A nanobody against a Limosilactobacillus head-tail connector protein

The target was a head-tail connector protein from Limosilactobacillus, possibly a single domain of it, and the binder was a nanobody of 113 residues. All structures and effects on binding were computed, and none was tested by experiment.

Target sequence: MTVKSLTKFSADQVFMDNLKNYCKIDQNFDDDILIMMVDSAATLIATAISEGSNANLYYNEPRFKIAIMKQVKEDYYERGITADSYRPELSTGINGIINQLRSESSDEN

Starting design: DVQLVESGGGLVQPGGSLRLSCAASESVFGKNAMAWYRQGPGEQRELVAVITYNGIPYYADSVKGRFTISRDNAKNMVYLLMSNLRPEDTAVYYCNRYDDEPWGQGTQVTVSS

This is the structural model for those sequences.
Amino acid sequence: MTVKSLTKFSADQVFMDNLKNYCKIDQNFDDDILIMMVDSAATLIATAISEGSNANLYYNEPRFKIAIMKQVKEDYYERGITADSYRPELSTGINGIINQLRSESSDEN
Amino acid sequence: DVQLVESGGGLVQPGGSLRLSCAASESVFGKNAMAWYRQGPGEQRELVAVITYNGIPYYADSVKGRFTISRDNAKNMVYLLMSNLRPEDTAVYYCNRYDDEPWGQGTQVTVSS
Repeated sequence: MTVKSLTKFSADQVFMDNLKNYCKIDQNFDDDILIMMVDSAATLIATAISEGSNANLYYNEPRFKIAIMKQVKEDYYERGITADSYRPELSTGINGIINQLRSESSDEN
Repeated sequence: DVQLVESGGGLVQPGGSLRLSCAASESVFGKNAMAWYRQGPGEQRELVAVITYNGIPYYADSVKGRFTISRDNAKNMVYLLMSNLRPEDTAVYYCNRYDDEPWGQGTQVTVSS
């Protein structure tokens, strides 16, 4: 794994523990993959809300955290993702959250 | 007050070793991953190493095998043991959770023959 600067989400062990509980993961074997998935999901979701936006801007938004957890759970279990095969695709299951946050970003003039 | 204090830098010959220390406030350290960054003359700040709260380390390719990151969660301390130092390791070294404020003053490492 090539290390890059972590987002506020993957740097936060409380968040990572909550994610593992959400995904029903009770081992540490996949922690490096989970870190990568969280940061990729955060970037993907932030870009979907506002092109080029920094995911860290959404750190205090609970809906954004939920979107990350749903995205990562889908990638971890439903797509059989490994480090070599991880190519994040935005989950349709979080479209409602993205549309809601996108609308709110447009209204902040 | 003071949220991050880096120390342990100095002048060392190529091939030498140094051990950097970082004292972090509880609010910065918390249950967070901690990292070392460095910034050489005229360069952007770059990630060197990360250690998760549970002690899992990751390294930039340029330092892998030569540097060791560690942490002491009881003391809110993070360390960087640098071995086999090269002139290109010359930089100001900073510790932090991620690439965002706050920043300490850093500690200068100079590798010169």

Residues are numbered sequentially along each chain, not by an antibody scheme. In the starting model, the nanobody lay against the target's N-terminal segment and nearby helices. In its first binding loop, CDR1, Lys31 and Ala33 formed backbone hydrogen bonds with target Gln13 and Ala11, respectively. Framework Leu47 rested against target Val3, Lys4 and Ser5. In CDR2, Val50 met target Leu6, Tyr53 met target Gln13, Ile56 met target Asp31, and Tyr58 covered target Met1 and Val3. In CDR3, Tyr98 lay against target Lys8, with which Asp100 formed a salt bridge.

Each variant carried binder substitutions and was compared with the working design, the best one up to that point.

1. Changing alanine 33 to isoleucine, valine 50 to methionine and tyrosine 53 to asparagine was expected to lower affinity. The variant could not be placed reliably on the target. Larger side chains may have crowded target Ala11 and Leu6, while asparagine offered target Gln13 less surface, but these effects could not be separated.

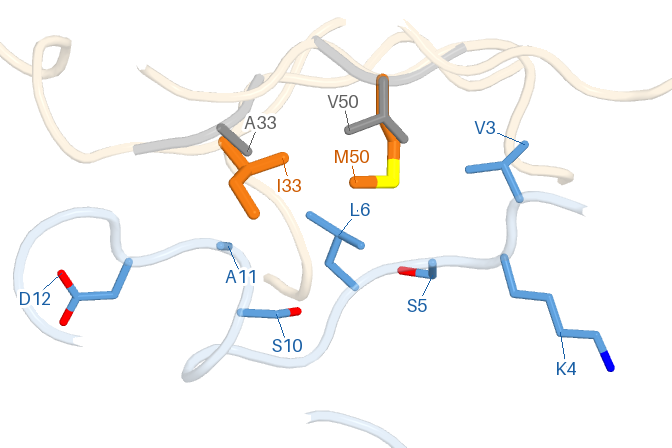
Alanine 33 to isoleucine and valine 50 to methionine, overlaid on the earlier pose near target Leu6 and Ala11, with old side chains gray, new ones orange and target residues blue. Only one of the repeated predictions is pictured each time, with dashes for its possible hydrogen bonds; the discussion ignores those that don't recur across predictions.

2. With tyrosine 59 to phenylalanine, tyrosine 98 to glutamate and aspartate 99 to tyrosine, much predicted affinity was lost. No dependable binding arrangement emerged. Of the original residues, only Tyr98 made a substantial contact, with target Lys8, so losing its ring was a plausible but unproven cause.

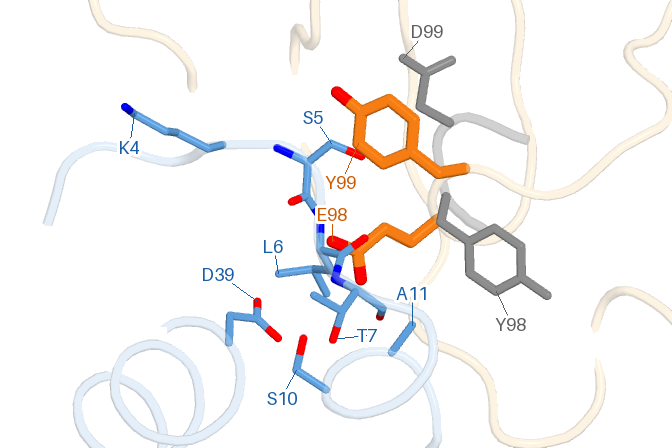
Tyrosine 98 to glutamate and aspartate 99 to tyrosine, overlaid on the earlier pose near target Leu6 and Thr7.

3. Judged against the working design, the tyrosine 58 to arginine variant had a firmer predicted hold. This CDR2 position gave up target Met1 and Val3 for a salt bridge with target Asp32. Binder Asn54 gained a hydrogen bond to target Asp31, and Ile56 reached target Asp32 and Ile35, although both CDR3 contacts with target Lys8 disappeared. A long, flexible side chain seemingly let CDR2 settle against this acidic helix. The variant became the working design.

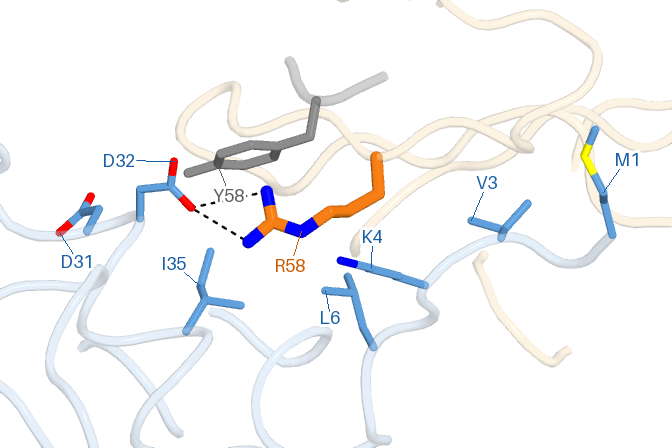
Tyrosine 58 to arginine, with target Met1, Val3 and Asp32.

4. Changing lysine 31 to arginine was expected to leave affinity about the same. In the working design, the lysine formed a salt bridge with target Asp17. Arginine, also positive, preserved it, along with the backbone bond to target Gln13 and the contact with target Val14. The substitution was not kept.

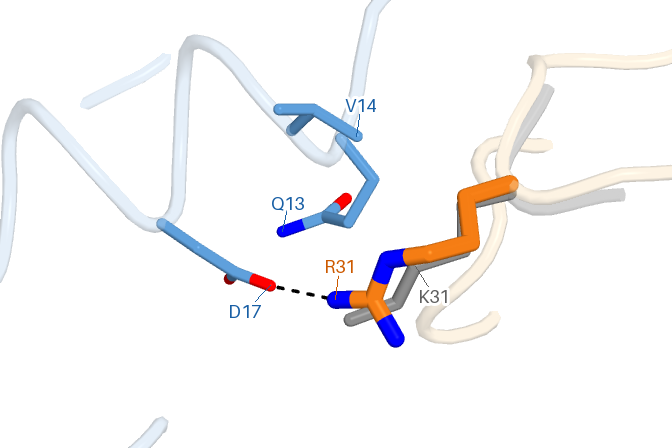
Lysine 31 to arginine, with target Gln13, Val14 and Asp17.

5. As a result of lysine 31 to leucine, threonine 52 to tryptophan and aspartate 99 to tryptophan, predicted affinity fell sharply. The model gave no trustworthy placement. Leucine could not pair with target Asp17, and two bulky rings replaced small residues that had only grazed the target. Any of these might have contributed.

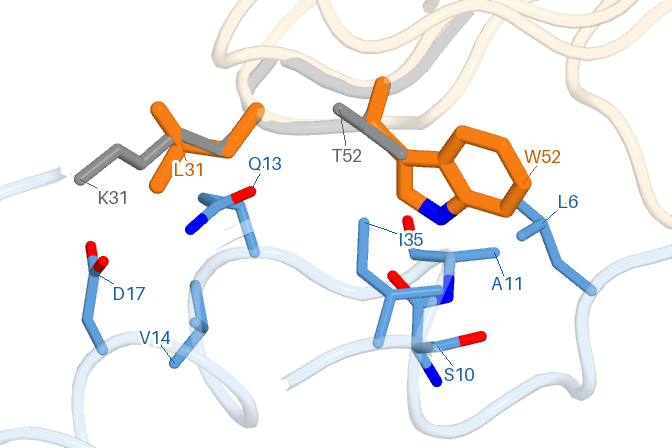
Lysine 31 to leucine and threonine 52 to tryptophan, overlaid on the earlier pose near target Leu6, Asp17 and Ile35.

6. The asparagine 54 to valine variant had a predicted hold neither firmer nor looser than the working design's. Valine gave up the hydrogen bond to target Asp31 and only brushed that residue and target Gln13. The bond apparently contributed little, and Asn54 stayed.

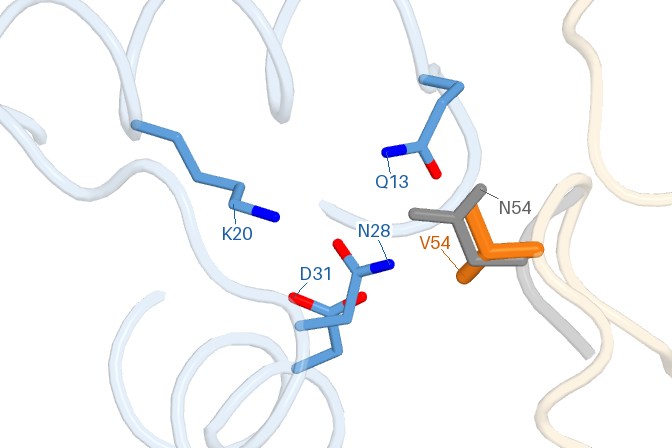
Asparagine 54 to valine, with target Gln13 and Asp31.

7. Changing lysine 31 to arginine, valine 50 to isoleucine and proline 57 to threonine was expected to raise affinity greatly. Arg31 kept the lysine's main contacts, Ile50 presented a slightly larger hydrophobic group to target Leu6, and position 57 still made no consistent contact. Both CDR3 contacts with target Lys8 returned as Tyr98 left target Leu6, and Asn54 traded its bond to target Asp31 for contact with target Gln13. A closer fit at position 50 or a freer backbone without proline could explain the gain. All three substitutions entered the working design.

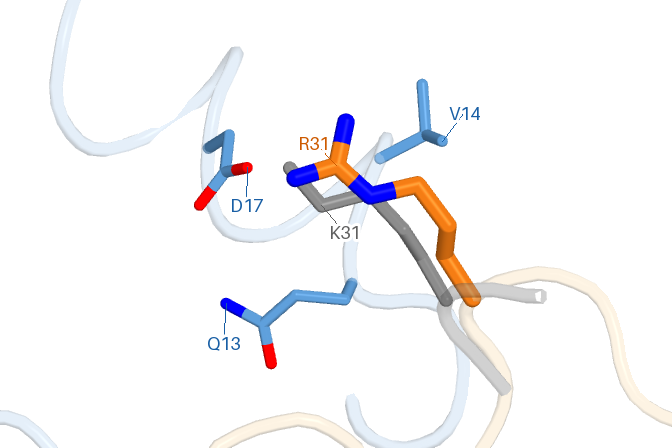
Lysine 31 to arginine, with target Gln13, Val14 and Asp17.

8. On returning arginine 31 to lysine, predicted affinity was neither gained nor lost. The salt bridge with target Asp17 disappeared, while the backbone bond to target Gln13 and the contact with target Val14 persisted. The previous gain therefore probably came from Ile50, Thr57 or both. The working design retained Arg31.

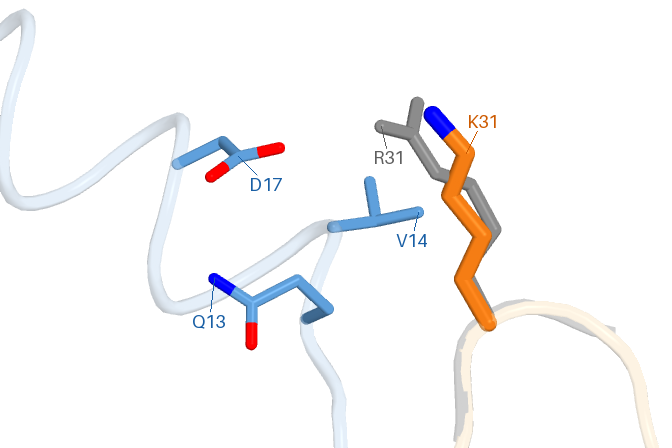
Arginine 31 to lysine, with target Gln13, Val14 and Asp17.

9. The alanine 33 to leucine variant had a far looser predicted hold. Leucine kept the backbone bond to target Ala11 and reached target Ile35, but the nanobody shifted. Despite new contacts with target Leu6 and Thr7, Arg31 lost its backbone bond to target Gln13 and its contact with target Val14. The extra bulk probably pushed CDR1 out of its close backbone pairing.

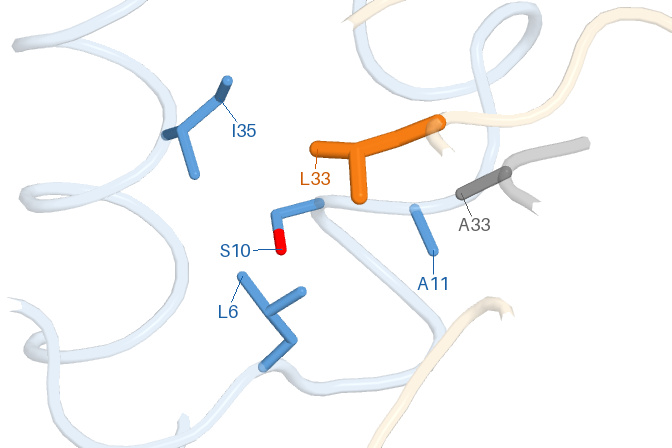
Alanine 33 to leucine, with target Ala11 and Ile35.

10. Changing isoleucine 56 to aspartate, arginine 58 to lysine and aspartate 100 to asparagine was expected to lower affinity greatly. The binding position became uncertain. Aspartate would bring negative charge toward target Asp31 and Asp32, and asparagine could not form the salt bridge with target Lys8. Neither effect was isolated.

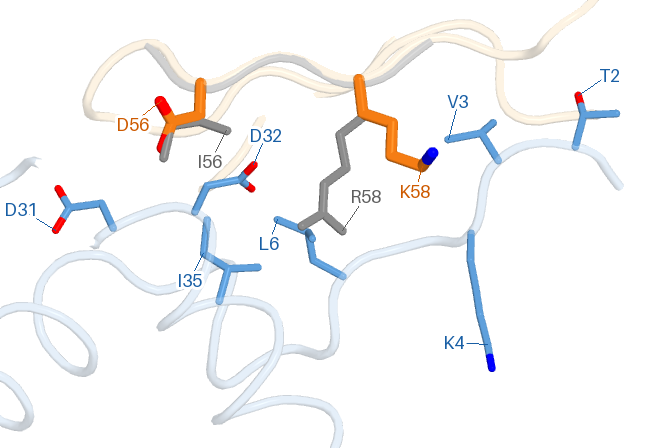
Isoleucine 56 to aspartate and arginine 58 to lysine, overlaid on the earlier pose near target Asp31, Asp32 and Ile35.

11. With alanine 33 to valine, arginine 58 to isoleucine and aspartate 100 to proline, much predicted affinity was lost. No reliable complex was obtained. Together the substitutions removed the charged partners of target Asp32 and Lys8 and enlarged position 33, where leucine had already been poorly tolerated.

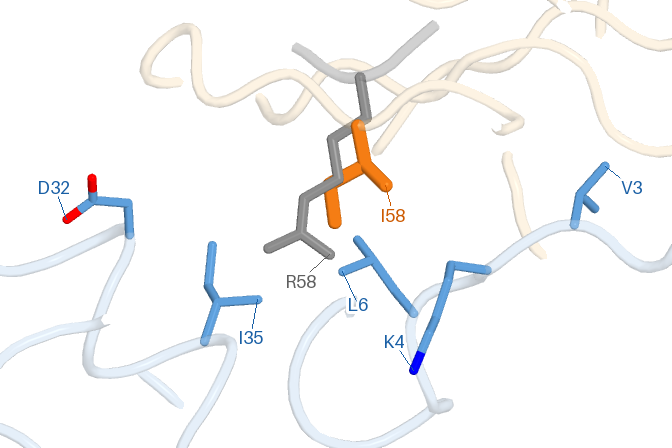
Arginine 58 to isoleucine, with target Leu6, Asp32 and Ile35.

12. Against the working design, the tyrosine 98 to arginine variant had a much looser predicted hold. This single change left the nanobody without a credible placement. The tyrosine ring had lain against target Lys8, and arginine presumably replaced that favorable surface with a repelling positive charge.

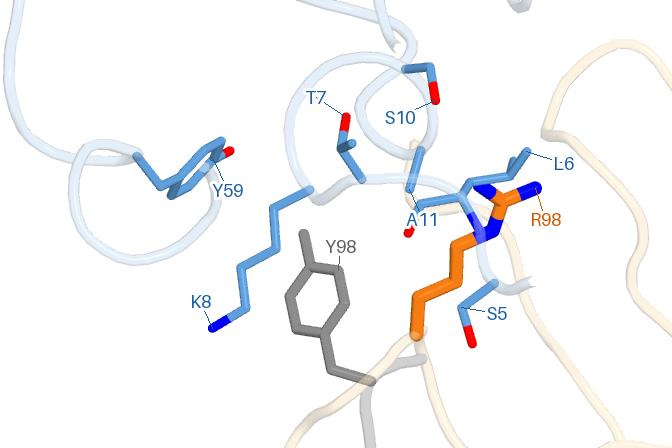
Tyrosine 98 to arginine, overlaid on the earlier pose near target Leu6, Thr7 and Lys8.

13. Changing arginine 31 to tyrosine, isoleucine 50 to tryptophan and aspartate 100 to asparagine was expected to reduce affinity severely. The model did not settle on a binding mode. Tryptophan may have been too large beside target Leu6, but the charges facing target Asp17 and Lys8 were removed as well.

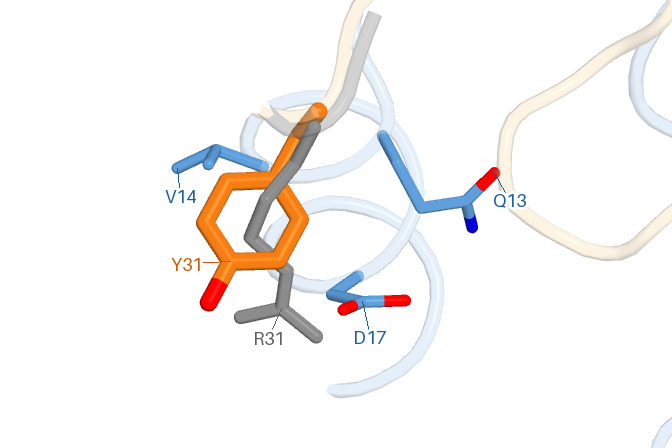
Arginine 31 to tyrosine, overlaid on the earlier pose near target Gln13, Val14 and Asp17.

14. As a result of asparagine 32 to valine, isoleucine 56 to arginine and tyrosine 98 to tryptophan, predicted affinity dropped steeply. The variant could not be positioned with confidence. Arginine might have seemed suited to target Asp31 and Asp32, but Ile56 had also provided hydrophobic contact with target Ile35. The changes to Asn32, at the edge of target Ala11 and Asp12, and to Tyr98 could equally have been responsible.

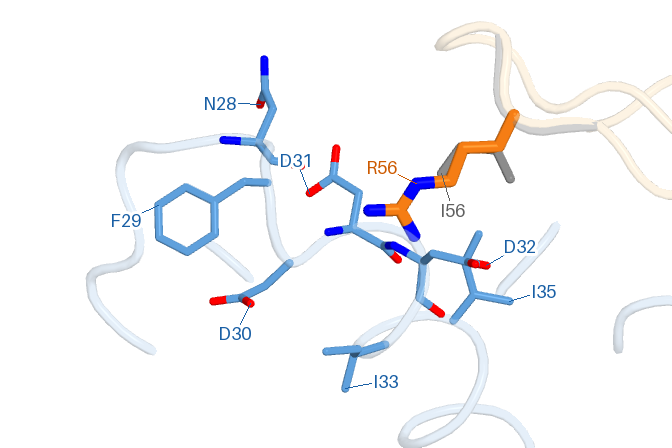
Isoleucine 56 to arginine, overlaid on the earlier pose near target Asp31, Asp32 and Ile35.

15. The arginine 58 to methionine variant had an essentially unchanged predicted hold. Methionine exchanged the salt bridge with target Asp32 for contacts with target Leu6 and Ile35. A long, flexible side chain could apparently serve here through either charge or hydrophobic contact. Arg58 was retained.

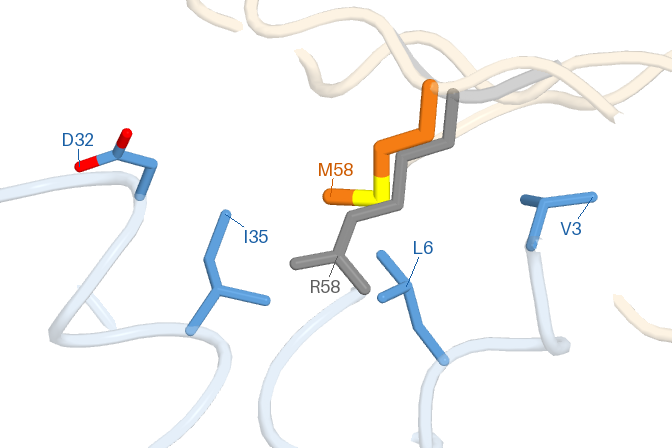
Arginine 58 to methionine, with target Leu6, Asp32 and Ile35.

16. Changing tyrosine 59 to lysine was expected to leave affinity intact. Both residues only skimmed target Val3, as befits a peripheral position. Binder Asp61 gained a hydrogen bond to the backbone of target Met1, while Arg31 lost its salt bridge with target Asp17. The substitution was not adopted.

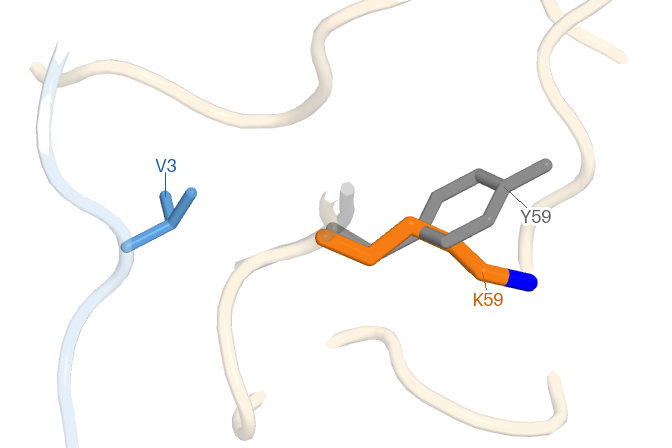
Tyrosine 59 to lysine, with target Val3.

17. With threonine 52 to isoleucine, predicted affinity was lost. Threonine had lightly touched target Leu6 and Ile35. Isoleucine pressed against target Ile35, but binder Ile56 lost that residue and target Asp31, and Asn54 left target Gln13 to bond with target Asp31. The larger side chain seems to have displaced its CDR2 neighbors.

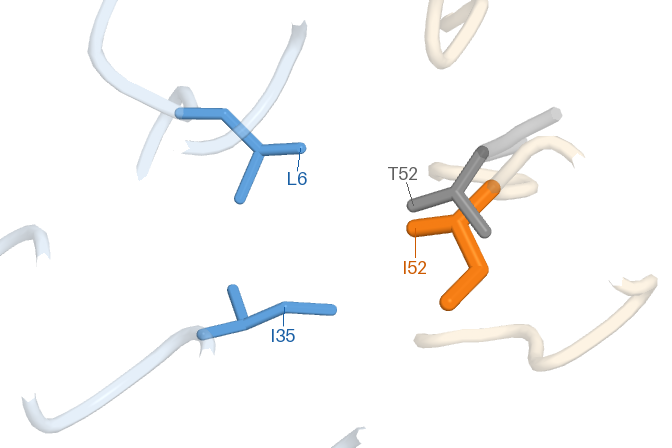
Threonine 52 to isoleucine, with target Leu6 and Ile35.

18. The variant combining isoleucine 50 to asparagine, tyrosine 98 to aspartate and aspartate 100 to glutamate had a far looser predicted hold. Its placement was unresolved. A polar group now faced hydrophobic target Leu6, and the ring beside target Lys8 was gone. Two acidic residues available to that lysine evidently did not compensate.

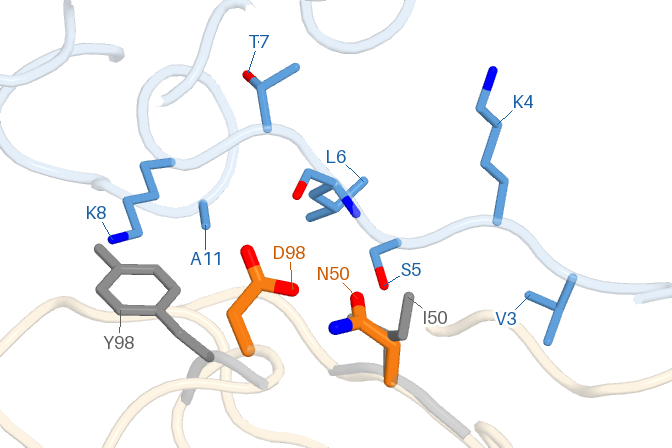
Isoleucine 50 to asparagine and tyrosine 98 to aspartate, overlaid on the earlier pose near target Leu6 and Lys8.

The best design overall was variant 7, which differed from the start by Arg31, Ile50, Thr57 and Arg58. It was predicted to bind far better than the starting design, although confidence in its modeled interface was only moderate.

Final design: DVQLVESGGGLVQPGGSLRLSCAASESVFGRNAMAWYRQGPGEQRELVAIITYNGITRYADSVKGRFTISRDNAKNMVYLLMSNLRPEDTAVYYCNRYDDEPWGQGTQVTVSS

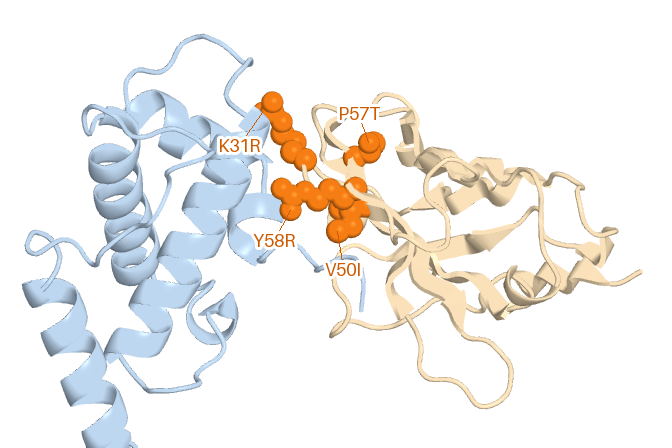
The final complex, with the target pale blue, the binder pale orange and the side chains that differ from the start shown as orange spheres.

For this target, the predictions favored a binder whose CDR1 backbone paired with target Ala11 and Gln13, with a small alanine at position 33 and either arginine or lysine at 31. They favored medium-sized hydrophobic residues, Ile50 and Ile56, against target Leu6 and Ile35, and a long, flexible arginine or methionine at 58. Thr57 accompanied the largest gain, though its share was unknown. Tyr98 and Asp100 supplied a ring and a negative charge for target Lys8, while framework Leu47 and Asp61 met the N-terminal segment. Positions 54 and 59 each tolerated a quite different residue.

The clearest things to avoid were added bulk at 33 or 52 and arginine in place of Tyr98. Charged residues at 56, tryptophan or asparagine at 50, and replacements for Asp100 also fared poorly in the predictions, but were tried only alongside other substitutions.